The starting design is a 66-residue helical minibinder that lays its first and third helices against a bacterial four helix bundle protein. The structures here, and every gain or loss in binding, are computed and have not been confirmed by measurement.

Target: MSDFKKLDVWKKAYNLSLEVYKTTKNFPSDETFGLTSQIRRASVSISTNIAEGNGRIYSKEYIKFLSIARGSTMEVENLLMLSRDLGYINDETFIKLDKECRNIINMLYKLIKSVKKGNQNNNYIKEENFLIE

Starting binder: MTEAERILHQFPIFASMLLEHARSSERRDEPSVQRIADRLESLLENGGSEAELDSAFNWYVDVMLN

This is the structural model for those sequences.
């Protein structure tokens, strides 16, 4: 359960969500149920899918949740680009958060590959945390 | 998005992450930190809406990142 908190990728995703909330606080009220809601939902989905996948018994389920988290990170990156182009965030904020998104995307790719390699070798779930069998 | 209802699953999970952090923080005894932690706990116990959870997350950021 708490083992996902040891993952660096989870820590970065969790912090990205907080930064997204901070960054979107002053978006125009027109966006409350549009862009603001969309980017916040996507950012929250990253850390929560990592945590849920880490709690699953089977590595195929873990891979599925990690893939969703990676896709959500790409969605956050896309919505950050839109936010910059609409003038809601400046280039400095965009560059900072985009770098974090790309870092998370790469870390999730590597984690997915690692879990797939383990699955090919023995059919047991991921890392040793709360493993069965 | 049609998955908005499924995303409501994610918001309570995130709320519990924030609550755990607030309760374990070195700042846990600050009245403002206690108030947002109490709010997150209440929403988790009573089944807060997406809008209520979003507002609480926004408040959490105001308290904890400042």

From helix 1, the binder's Phe11, Ile13, Phe14 and Met17 cover a target surface that includes Trp10, Tyr14, Val44 and Thr48. Helix 3 lies over the target's Leu18 and Tyr21 and offers acidic side chains to its Arg40, Arg41 and Lys25. Every swap is in the binder, and each mutant is compared with the parent sequence, the best design up to that point.

The first mutant is Leu18→Tyr, where the binder's leucine packs against the target's Tyr14. It is predicted to engage the target far less tightly than the parent sequence does. No reliable pose emerges, perhaps because the ring is too bulky for the space.

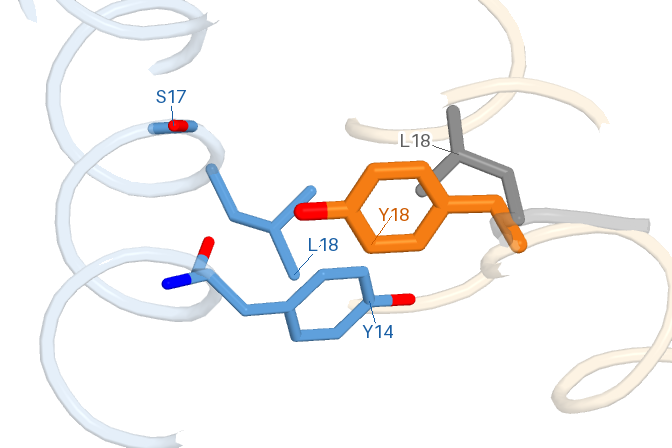
Leu18→Tyr, laid onto the parent's pose by the target's Tyr14, Ser17 and Leu18, with the old side chain gray, the new one orange and target residues blue. Only one of the repeated predictions is pictured each time, with dashes for its possible hydrogen bonds; the text counts only contacts that most of the models share.

Asn58→Ala removes an amide that hydrogen-bonds to the target's Arg40. In this variant the modelled bond with the target is stronger, and it becomes the parent sequence. Alanine only grazes the target's Tyr21 and Arg40, while the binder's Phe14 gains contact with target Thr48. A small, helix-favoring residue may let the binder settle more closely.

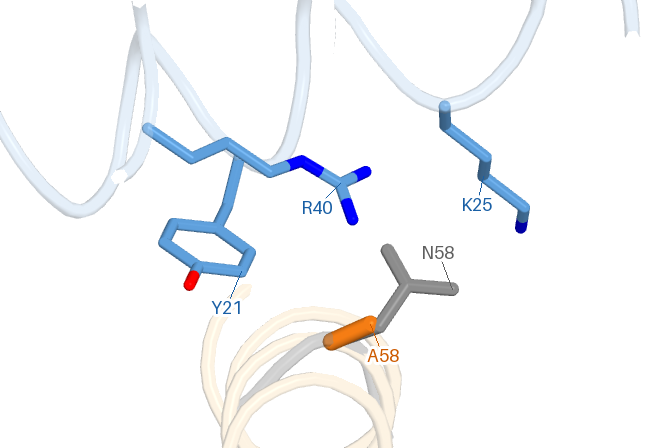
Asn58→Ala beside the target's Tyr21, Lys25 and Arg40.

Met17→Trp replaces a side chain lying against the target's Phe4, Trp10, Tyr14 and Thr48. Make this swap and predicted binding ends up much like the parent's, so methionine stays. The indole also reaches the target's Ser47 and Ala51, but losses elsewhere, including the binder's Phe14 contact with Thr48, may offset that.

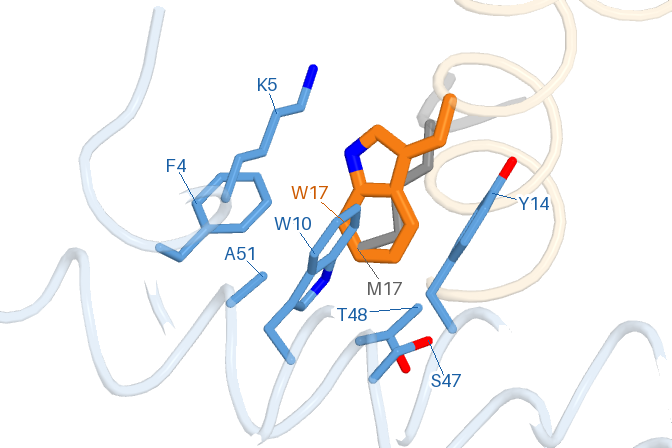
Met17→Trp among the target's Phe4, Lys5, Trp10, Tyr14, Ser47, Thr48 and Ala51.

Ser16→Lys alters a residue with no steady target contact. The mutant is expected to hold on about as tightly as the parent and is not kept. Lysine finds no partner either, which probably explains the indifference.

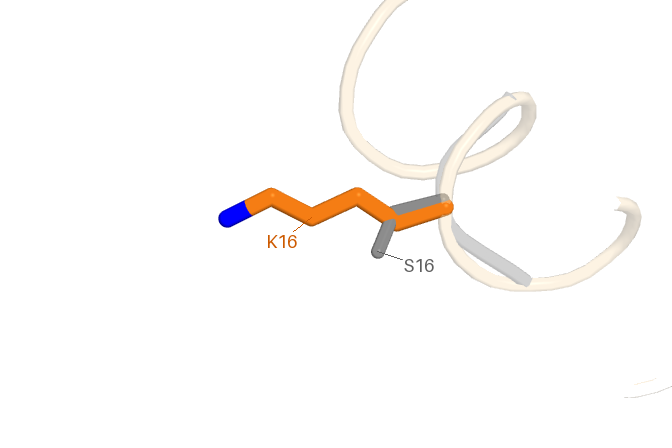
Ser16→Lys, with no target residue near enough to draw.

Asp54→Phe takes away a hydrogen bond to the target's Tyr21 and a salt bridge to its Arg40. The computed interaction is far weaker, with no convincing pose. A phenyl ring can make neither bond and may also crowd the site.

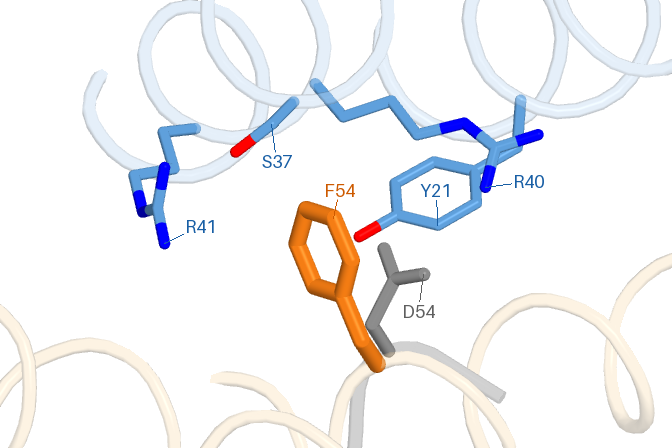
Asp54→Phe near the target's Tyr21, Ser37, Arg40 and Arg41.

Met17→Trp + Gly47→Asp revisits the methionine by the target's aromatic cluster and changes a loop glycine with no steady contact. Predicted binding comes out about level, and the parent sequence stands. Tryptophan again extends to the target's Ser47 and Ala51, while aspartate finds no partner. A few contacts lapse elsewhere, including the binder's Glu3 salt bridge to target Arg41.

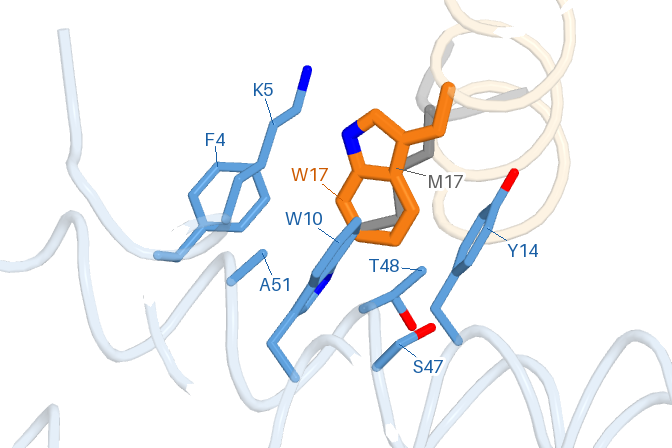
Met17→Trp in the double mutant, with the target's Phe4, Lys5, Trp10, Tyr14, Ser47, Thr48 and Ala51.

Ile7→Gly strips off a side chain that rests on the target's Arg41. This binder is predicted to grip about as well as the parent and is set aside. Glycine hardly reaches the arginine, so that packing seems dispensable, though a new hydrogen bond from the binder's Gln10 to target Thr48 may compensate.

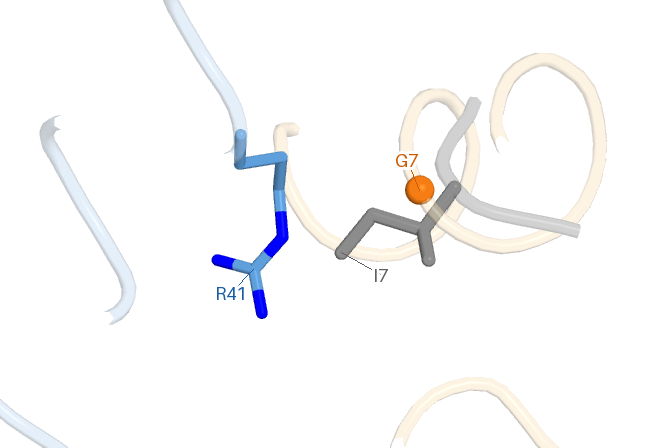
Ile7→Gly beside the target's Arg41.

Gln10→Glu + Arg35→Ala changes a glutamine that hydrogen-bonds to the target's Ser45 and packs on Ser45 and Thr48, along with a helix 2 arginine that has no steady contact. The modelled association is stronger, and both swaps enter the parent sequence. Glutamate keeps those contacts and adds a hydrogen bond to the target's Asn49, while alanine stays clear of the target. The extra bond is a plausible cause, but neither swap is tested alone.

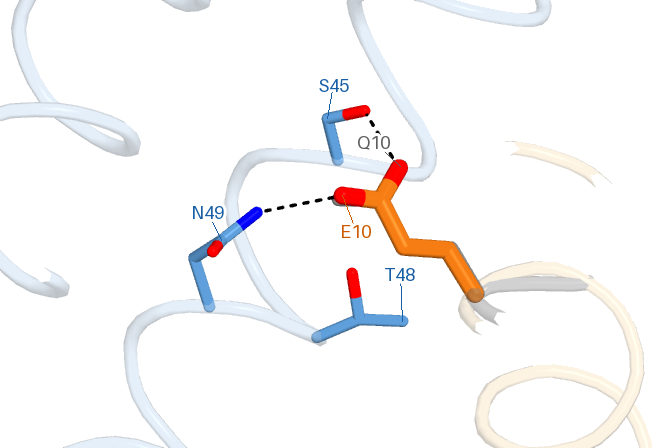
Gln10→Glu with the target's Ser45, Thr48 and Asn49.

Glu10→Phe replaces that carboxylate, now bonded to the target's Ser45 and Asn49. The result is a far weaker predicted binder. The ring packs against Ser45, Thr48 and Asn49, but both hydrogen bonds are gone, suggesting that this polar patch needs more than covering.

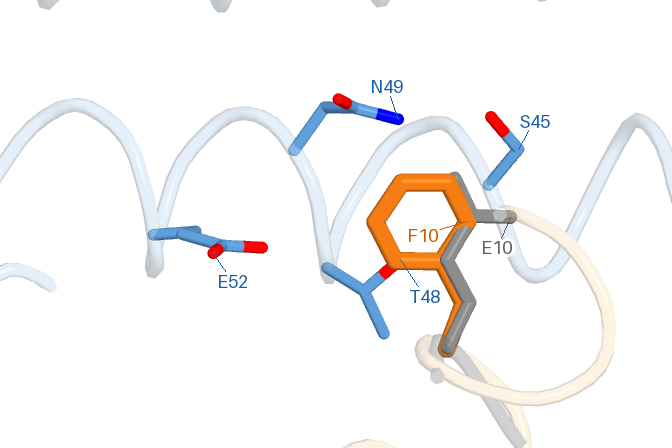
Glu10→Phe by the target's Ser45, Thr48, Asn49 and Glu52.

His9→Phe + Ala58→Lys changes a histidine hydrogen-bonded to the target's Glu52 and the alanine grazing its Tyr21 and Arg40. The mutant is computed to engage far less tightly, and it has no dependable pose. Phenylalanine cannot hydrogen-bond to the glutamate, and lysine would bring positive charge near Arg40, so either could be responsible.

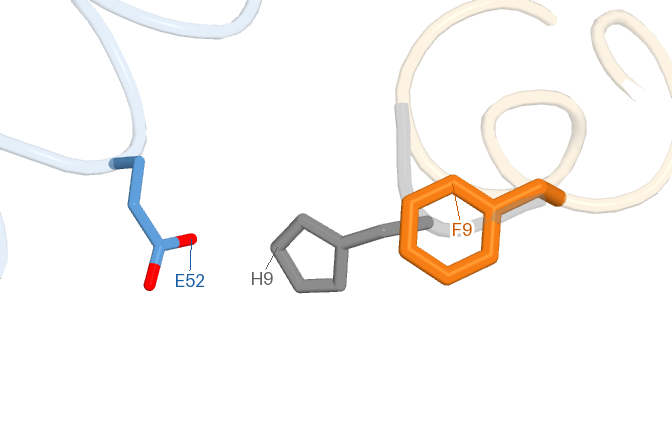
His9→Phe beside the target's Glu52.

Glu3→Asn neutralizes a residue salt-bridged to the target's Arg41. Here the predicted bond with the target is weaker. The shorter amide makes no steady contact. Lost charge pairing is a likely reason, although the same bridge lapses without evident cost in Met17→Trp + Gly47→Asp.

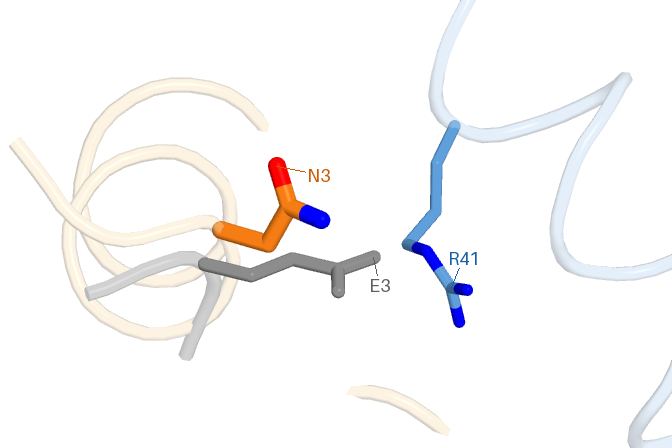
Glu3→Asn near the target's Arg41.

Glu50→Gln alters the other salt-bridge partner of the target's Arg41, on helix 3. With this swap the binder ends up weaker in the prediction. Glutamine only brushes the target's Ser37 and Arg41, and since it is nearly the same size as glutamate, the charge appears to be what counts.

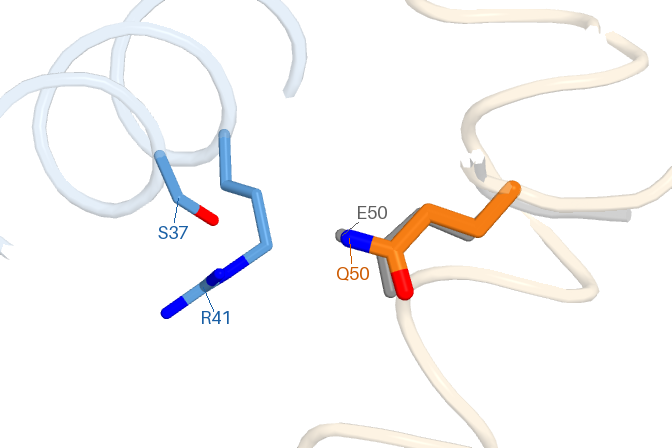
Glu50→Gln with the target's Ser37 and Arg41.

Asp54→Trp returns to the aspartate linking the target's Tyr21 and Arg40. The mutant is expected to bind far less tightly than the parent, and no trustworthy pose is found. As with phenylalanine, lost charge and added bulk could both contribute.

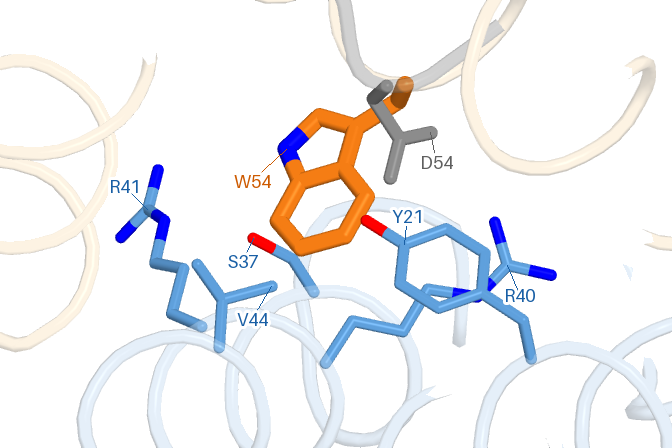
Asp54→Trp, laid onto the parent's pose among the target's Tyr21, Ser37, Arg40, Arg41 and Val44.

Leu18→Met + Phe57→Ser changes residues that pack on the target's Tyr14 and Tyr21, respectively. The modelled interaction is weaker. Both new side chains still touch the same tyrosines, but the binder's Phe14 loses target Thr48. Serine offers much less surface than a phenyl ring, which may matter, though methionine could share the blame.

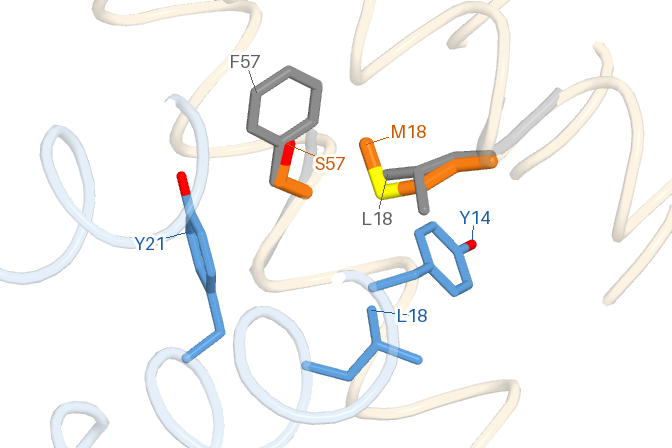
Leu18→Met + Phe57→Ser with the target's Tyr14, Leu18 and Tyr21.

Tyr60→Phe removes the hydroxyl from a ring that packs on the target's Leu18 and hydrogen-bonds to its Tyr14. This yields a stronger predicted binder and a new parent sequence. The ring stays on Leu18, and the binder's Asp62 gains packing against target Lys25. Possibly the hydrogen bond does not repay the cost of taking the hydroxyl out of water.

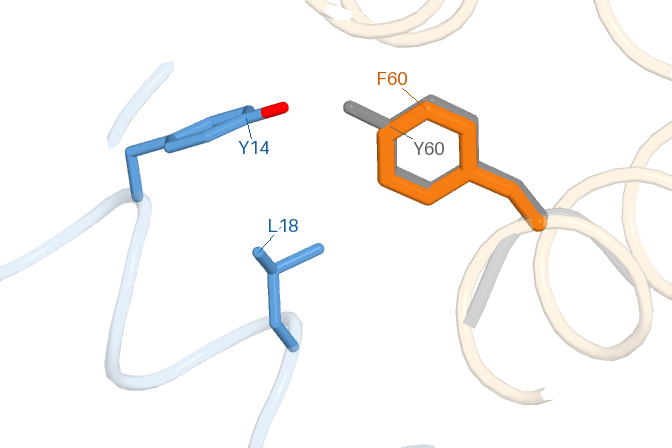
Tyr60→Phe beside the target's Tyr14 and Leu18.

Glu10→Arg + Ala58→Ile reverses the charge facing the target's Ser45 and Asn49 and enlarges the alanine now resting on its Tyr21. The mutant is predicted to engage less tightly than the parent. Arginine keeps a hydrogen bond to Asn49 and forms a salt bridge with the target's Glu52, but gives up Ser45, while isoleucine packs on Tyr21 and Arg40. The binder's His9, Val61 and Asp62 each lose packing, so one or both larger side chains may disturb the fit.

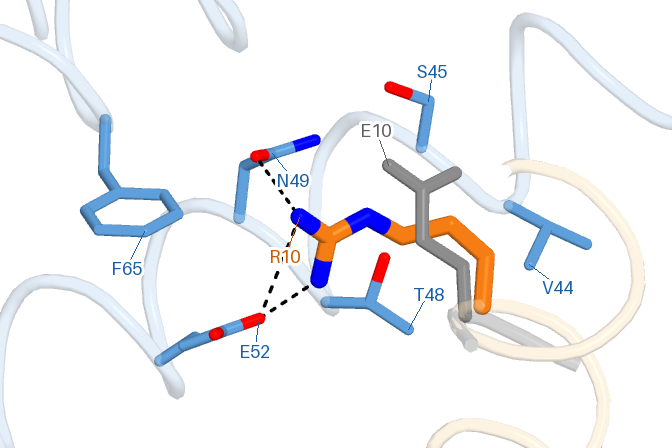
Glu10→Arg with the target's Val44, Ser45, Thr48, Asn49, Glu52 and Phe65.

His21→Arg + Phe60→Tyr changes a histidine that both packs on and hydrogen-bonds to the target's Tyr14, and restores the hydroxyl to the ring on target Leu18. The computed bond is weaker, so the parent sequence stands. Arginine keeps only the packing, tyrosine regains its hydrogen bond to Tyr14, and the binder's Asp62 loses its packing on target Lys25. Undoing Tyr60→Phe probably contributes, leaving the arginine's share unclear.

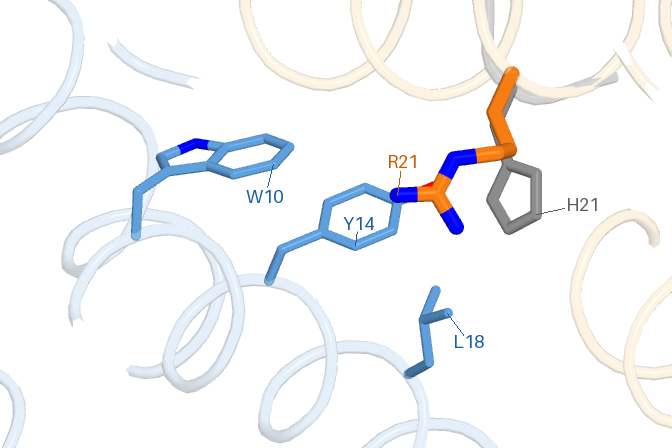
His21→Arg near the target's Trp10, Tyr14 and Leu18.

The best design overall carries Gln10→Glu + Arg35→Ala + Asn58→Ala + Tyr60→Phe. It is predicted to bind far better than the starting design, with a confidently modelled interface.

Final binder: MTEAERILHEFPIFASMLLEHARSSERRDEPSVQAIADRLESLLENGGSEAELDSAFAWFVDVMLN

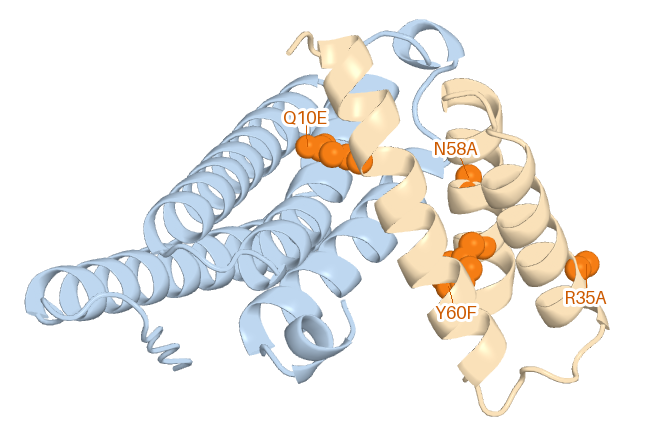
The final complex, with the target pale blue, the binder pale orange and side chains that differ from the start as orange spheres.

Against this target, the predictions favor a hydrophobic center bordered by acidic side chains. The binder's Phe11, Ile13, Phe14, Met17, Leu18, Phe57, Phe60, Val61 and Leu65 supply the packing, though several are never varied. Position 60 prefers phenylalanine to tyrosine, and position 17 accepts tryptophan without gain. Around that center, the models favor Asp54 against the target's Arg40 and Tyr21, Glu3 and Glu50 against its Arg41, and Glu10 against its Ser45 and Asn49. Alanine suits binder position 58, and His9 and His21 are reasonable to keep, although each is changed only alongside another swap. Binder positions 7, 16 and 47 look tolerant. What the predictions disfavor is neutralizing the partners of the target's Arg41 and, above all, putting aromatic rings at binder positions 10 or 54, or tyrosine at 18.